The starting design is a 94-residue helical minibinder aimed at a DUF1854 domain-containing protein from an Armatimonadota bacterium.

Target sequence: MSETTPVIETDSDLILLTPASARLFRSAPESATVRLTVENDPSLSPDRSYRQVRIARAFPFANPDKYIGLRDGADKDIGTFVTLDGIDKESRQIITEELERRYFLPVWKRTVRILDKYGIVEWEMETDRGIRTYLLRNIKDSVQHLSFNRVLVTDPDGNRFEIADTSILDPRSYDVMAKAL

Starting binder: MELVRVFDSPESSELMEKFVKKLAKIEDPKEREKAIKKYAKKLLKAQVKLDMEWAKLVGLGKEWAKFVKSAIQAAYRDLVEAFEENLREYRRRR

Predicted complex (target, then binder):
Amino acid sequence: MSETTPVIETDSDLILLTPASARLFRSAPESATVRLTVENDPSLSPDRSYRQVRIARAFPFANPDKYIGLRDGADKDIGTFVTLDGIDKESRQIITEELERRYFLPVWKRTVRILDKYGIVEWEMETDRGIRTYLLRNIKDSVQHLSFNRVLVTDPDGNRFEIADTSILDPRSYDVMAKAL
Amino acid sequence: MELVRVFDSPESSELMEKFVKKLAKIEDPKEREKAIKKYAKKLLKAQVKLDMEWAKLVGLGKEWAKFVKSAIQAAYRDLVEAFEENLREYRRRR
Repeated sequence: MSETTPVIETDSDLILLTPASARLFRSAPESATVRLTVENDPSLSPDRSYRQVRIARAFPFANPDKYIGLRDGADKDIGTFVTLDGIDKESRQIITEELERRYFLPVWKRTVRILDKYGIVEWEMETDRGIRTYLLRNIKDSVQHLSFNRVLVTDPDGNRFEIADTSILDPRSYDVMAKAL
Repeated sequence: MELVRVFDSPESSELMEKFVKKLAKIEDPKEREKAIKKYAKKLLKAQVKLDMEWAKLVGLGKEWAKFVKSAIQAAYRDLVEAFEENLREYRRRR
């Protein structure tokens, strides 16, 4: 299975969606299914509707709020929002919810409590996604370096959090991380 | 001079500045147009590589690449336009 950079095609058909012409909605408040209508788009004919829409960021690191790609339930390209400017409030809310769900990664803000129980570190922290607790055994196996002082930590169950800047860790948190830094 | 940017990364800004200076040395308009497309692809490839590494760390690697292919193509077209604008501005100041 290849992990190489995607091939960049410059000669395929490109569909750019006009945000003001797009409406995203859920079939019911609890539905995970997102639907889409595109009506009166100056660049597209005819009007279109989709029973299922998947949403992703093209640049989750470098430009997370632009180049939003949409695909239908058959995994076919719907098009791209270069920007969301002009999209209605309810559609923007749905896009935000779907992107947050797809790219869930809590970012450490401060440590609430650290307990070491028989070689298992129980680490309770405040994150940008609320207070969360992680159980870590072998810190060296749990840490991946994203860039200088920026790390991703994965617990044995596959739950992840990020420390955006390890240089600001308090002494107790630093001690947990030390063997991996 | 502030460059027109598609990405906020230091890496992409560095490449944009470097390539605009190279483009300014090309006299033939057809060669220059071809070089703009080449440099836009190079810059985009470098940035996509960085964002792909991030996507892999959150478990989206291969699926991400397939899923967002056309969105990446939209960014390519914006990069070509950014190179054209930056080159015009660079030449105007010289």

The binder's second and third helices lie around the target's Phe59 to Ala62 loop. The third also runs across target strands bearing Ala56, Tyr67 and Arg71, while a loop near the binder's N-terminus meets target Ala62 and Asn63. All structures and binding effects here come from modeling and have not been tested in the laboratory. Each mutant swaps binder residues in the best design so far and is compared with it.

What happens if Ala75, which rests on target Phe59 and Tyr67 from the third helix, becomes Leu?

Prediction: The mutant ranks far worse, and no reliable bound structure emerges. The space between these aromatic rings is probably too tight for leucine.

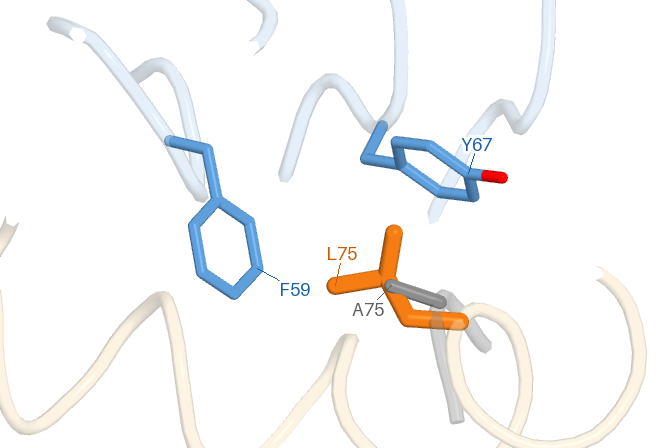
Ala75 to Leu beside target Phe59 and Tyr67, with the old side chain gray, the new one orange and target residues blue. In every panel, a dashed line is a polar contact in that particular model; the text counts only contacts that most of the models share.

Ala71, a turn earlier, only grazes target Ala58, Tyr67 and Thr80. How does Ala71 to Val fare?

Prediction: It underperforms badly in silico. Valine presses on target Ala58 and Thr80, and binder Gln73 shifts its hydrogen bond, suggesting that the added bulk nudges the helix out of place.

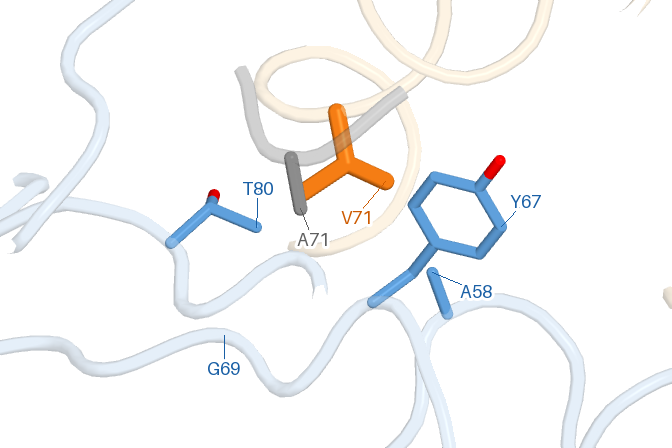
Ala71 to Val among target Ala58, Tyr67, Gly69 and Thr80.

Gln73, on the same helix, hydrogen-bonds to target Ser12 and the Glu9 backbone. What does Gln73 to Phe do?

Prediction: The rank hardly moves, and Gln73 stays. The ring lies against target Ile8, Asp11 and Leu14, perhaps making up in packing what it loses in hydrogen bonds.

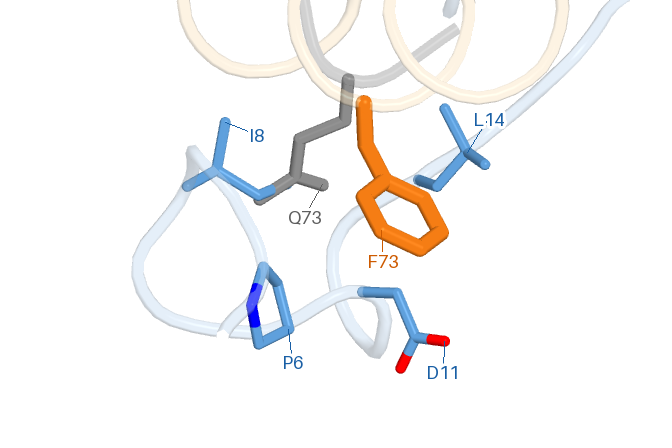
Gln73 to Phe near target Pro6, Ile8, Asp11 and Leu14, with the old binder overlaid on the new pose.

Neighboring Ile72 leans on target Ile8. Does Ile72 to Val matter?

Prediction: The two designs are about level by the score, so Ile72 remains. Valine only brushes target Ile8 and Phe59, implying that the extra reach contributes little.

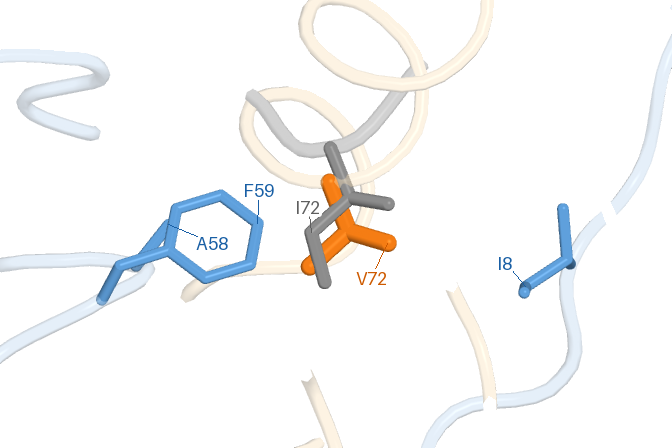
Ile72 to Val near target Ile8, Ala58 and Phe59.

How does Ala75 to Ile compare, at the spot against target Phe59 and Tyr67?

Prediction: This mutant is predicted to bind worse. Isoleucine touches both rings, but binder Asp51 loses its hydrogen bond to the target Phe61 backbone. As with leucine, crowding is the likely cause.

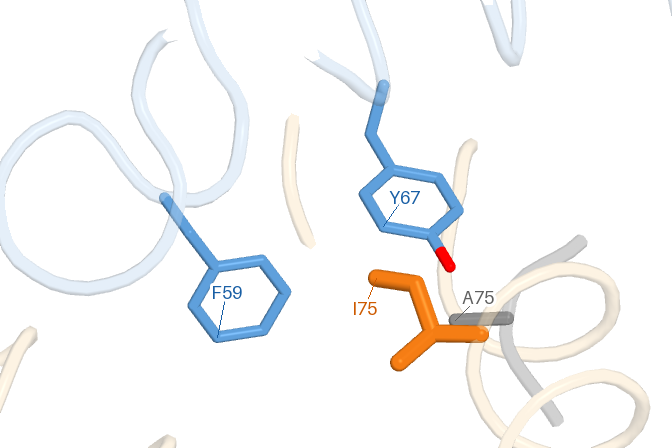
Ala75 to Ile against target Phe59 and Tyr67.

Leu57, late in the second helix, contacts target Gln144 and Leu152, and its backbone hydrogen-bonds to target Arg160. What follows from Leu57 to Gln?

Prediction: The mutant ranks better and becomes the best design so far. The backbone now bonds to target Arg150, while binder Leu60 gains contact with target Arg160 and binder Val68 with target Phe59. A polar side chain may suit this arginine-lined edge, though the gain could also come from the resettling.

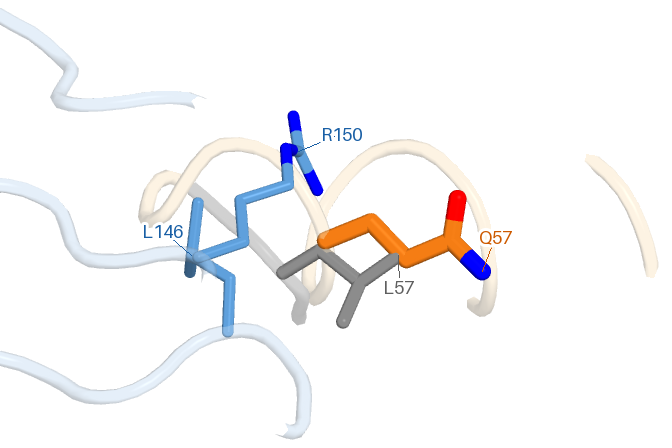
Leu57 to Gln near target Leu146 and Arg150, with the old binder overlaid on the new pose.

In the third helix, Leu60 touches target Tyr103 and Arg160, and Phe67 covers target Arg54 to Ala56 and Gly69 to Arg71. What do Leu60 to Gln and Phe67 to Tyr do together?

Prediction: The pair outperforms the best design so far in silico, and both swaps are kept. Gln60 hydrogen-bonds to target Arg102 and lies against it and Tyr103. The binder's new Tyr67 covers target Ala56 and Gly69 to Arg71. Added polarity plausibly suits these arginine-rich surroundings, but neither swap can be credited alone.

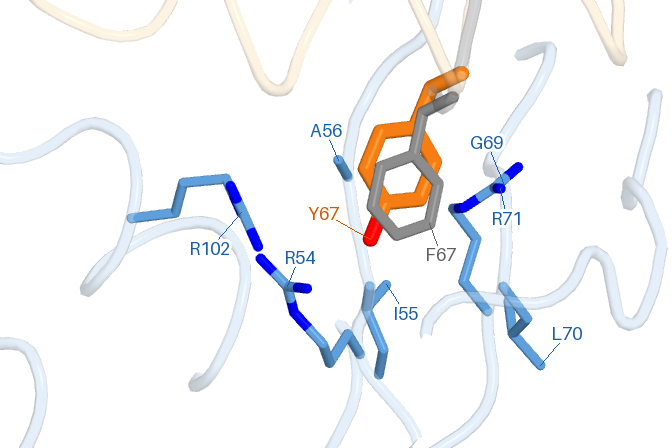
Phe67 to Tyr among target Arg54, Ile55, Ala56, Gly69, Leu70, Arg71 and Arg102.

Ser70, in the third helix, hydrogen-bonds to target Asp77. What is the effect of Ser70 to Pro?

Prediction: It ranks about the same and is not adopted. Proline sits against target Asp77 without the hydrogen bond. It usually strains a helix, yet no net cost shows here.

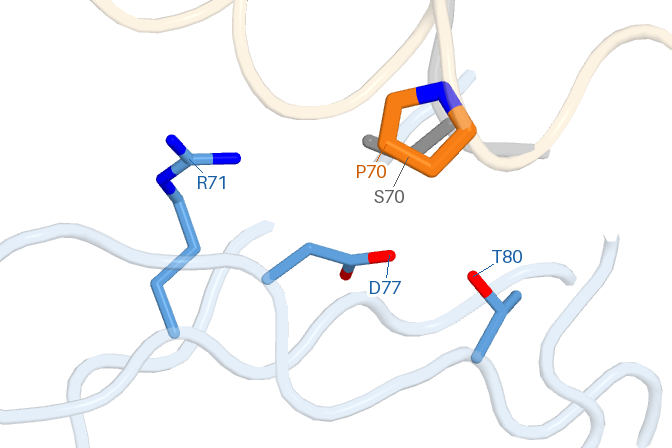
Ser70 to Pro near target Arg71, Asp77 and Thr80.

Trp64, on that helix too, rests on target Pro6 and Pro60 and hydrogen-bonds to the target Ala58 backbone. How does Trp64 to Asn turn out?

Prediction: The mutant is superior by the score and is carried forward. Asparagine bonds to the backbone of target Arg57 and Ala58. Binder Val68 now meets target Ala58, and binder Ala71 meets target Tyr67. The small amide seems to satisfy the target's backbone while letting the helix settle.

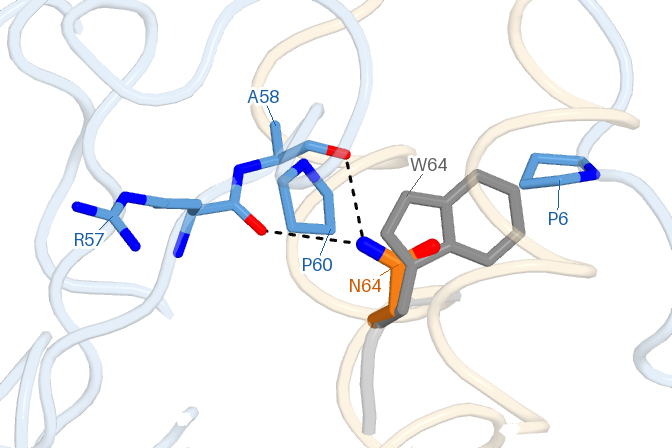
Trp64 to Asn beside target Pro6, Arg57, Ala58 and Pro60.

Asp8, in the binder's early loop, shares a backbone hydrogen bond with target Ala62, and Lys45, in the second helix, skims target Thr5 and Ile8. What about Asp8 to Asn with Lys45 to Ala?

Prediction: Computed binding is essentially unchanged, and neither swap is kept. The hydrogen bond survives, as it needs no side chain, and position 45 stays marginal.

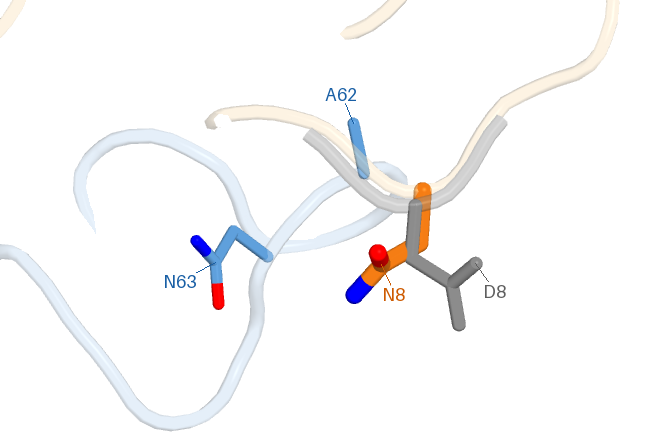
Asp8 to Asn next to target Ala62 and Asn63.

What does Ser70 to Met do, in place of the hydroxyl that bonds to target Asp77?

Prediction: The result is a near tie in silico, so serine stays. Methionine stretches over target Arg71, Asp77 and Gly79. Together with proline, it suggests that the hydrogen bond is replaceable.

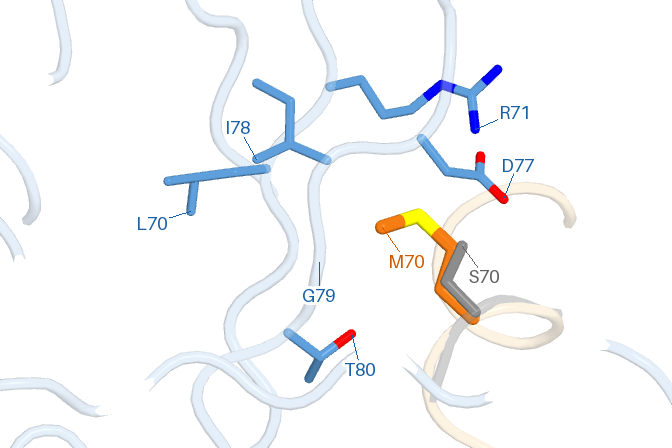
Ser70 to Met near target Arg71, Asp77, Gly79 and Thr80.

Leu44, in the second helix, sits against target Ile8 and Phe59. How does Leu44 to Phe rank?

Prediction: It ranks far worse. Phenylalanine has the same neighbors, so the contacts do not explain the drop. A rigid ring may fit this hydrophobic patch poorly.

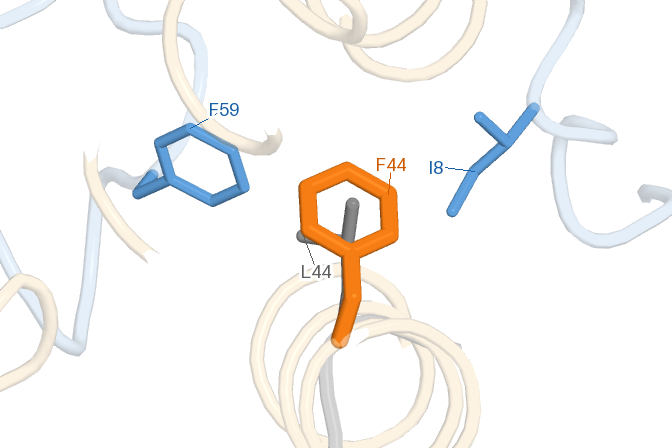
Leu44 to Phe against target Ile8 and Phe59.

With Ala71 now resting on target Tyr67, what comes of Ala71 to Asn?

Prediction: The mutant is inferior by the score. Asparagine contacts target Ala58 and Thr80 and hydrogen-bonds to the latter, which apparently does not repay the room it takes.

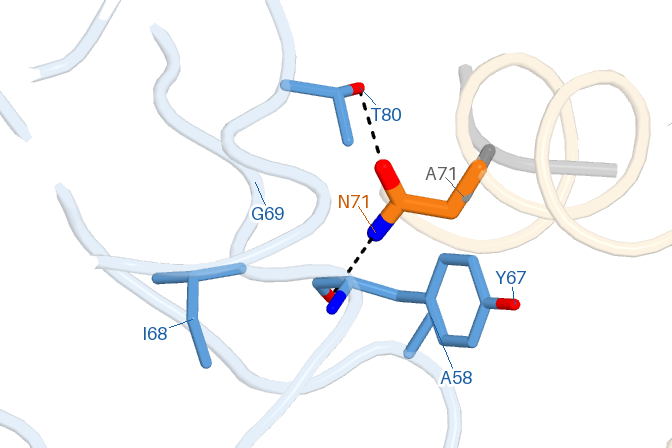
Ala71 to Asn among target Ala58, Tyr67, Gly69 and Thr80.

Ser13, in the first helix, makes no lasting contact with the target. Does Ser13 to Ile change anything?

Prediction: The rank stays about level, and the swap is set aside. Isoleucine also stays clear of the target, which likely explains why.

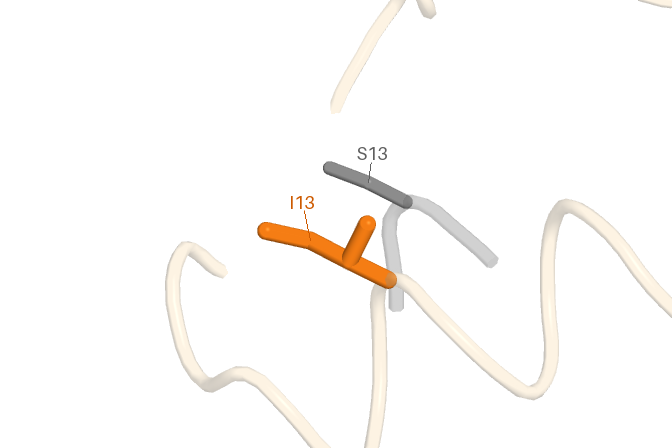
Ser13 to Ile, with no target residue close enough to draw.

Lys45 only just reaches target Thr5 and Ile8. What does Lys45 to Ala do on its own?

Prediction: It is expected to bind about as well, and lysine is retained. Alanine only grazes target Thr5, so this side chain seems to add little.

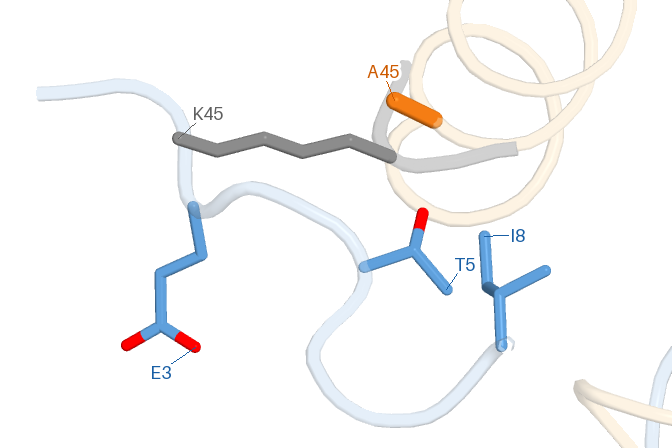
Lys45 to Ala near target Glu3, Thr5 and Ile8.

Ser70 bonds to target Asp77, and Ala71 lies on target Tyr67. What happens with both Ser70 to Tyr and Ala71 to Tyr?

Prediction: The double mutant underperforms by a wide margin in silico. Tyr70 covers target Arg71 and Asp77. Tyr71 meets target Ala58, Gly69 and Thr80 and bonds to the target Leu70 backbone. Earlier single swaps make bulk at 71 the likelier cause, though this pair cannot establish it.

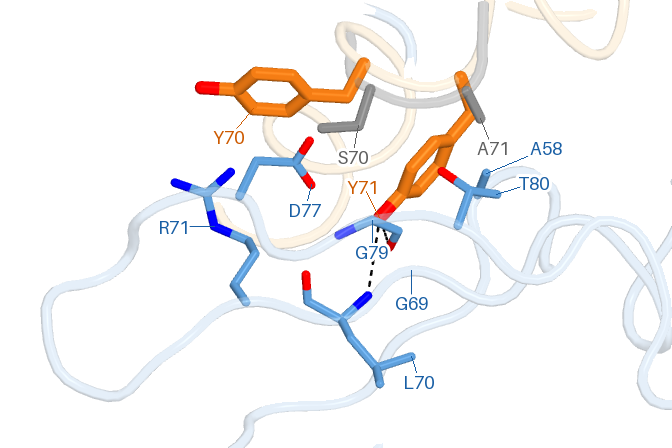
Ser70 to Tyr and Ala71 to Tyr among target Ala58, Gly69, Leu70, Arg71, Asp77 and Thr80.

And how does Ala71 to Leu fare, replacing the methyl group that touches target Tyr67?

Prediction: It is predicted to bind far worse. Leucine reaches target Ala58, Gly69 and Thr80, while binder Asn64 loses its bond to the target Ala58 backbone. Like the other larger residues here, it probably props the helix away from the strands.

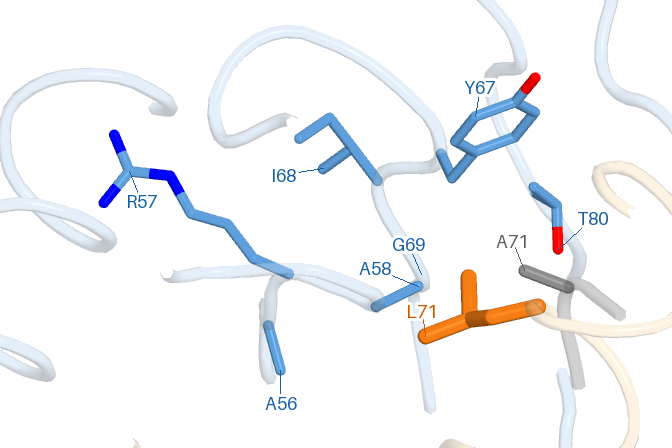
Ala71 to Leu among target Ala56, Ala58, Tyr67, Gly69 and Thr80.

The best design overall carries Leu57 to Gln, Leu60 to Gln, Trp64 to Asn and Phe67 to Tyr. It ranks far better than the start, and its interface is modeled with confidence.

Final binder: MELVRVFDSPESSELMEKFVKKLAKIEDPKEREKAIKKYAKKLLKAQVKLDMEWAKQVGQGKENAKYVKSAIQAAYRDLVEAFEENLREYRRRR

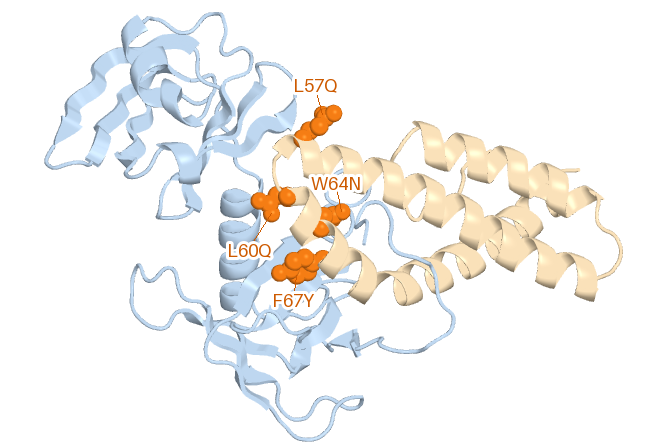
The whole final complex, with the target pale blue, the binder pale orange and the side chains that differ from the start as orange spheres.

For this target, the predictions favor a close-fitting hydrophobic center with polar partners around it. Binder Phe7, Leu44, Val48 and Ala75 gather around target Phe59. Binder Asp51 bonds to the backbone of target Phe61 and Ala62, and binder Trp54 covers target Pro60, Phe61 and Tyr103, although of all these only 44 and 75 were varied.

On the binder, the predictions favor alanine at 71 and 75, leucine over phenylalanine at 44, glutamine at 57, and asparagine at 64 facing the target's backbone. Gln60 by target Arg102 and the binder's Tyr67 over the target's strands are favored as a pair. Positions 8, 13, 45, 70, 72 and 73 tolerate some change without gain. The main thing to avoid is extra bulk at 44, 71 or 75, even where it brings new contacts.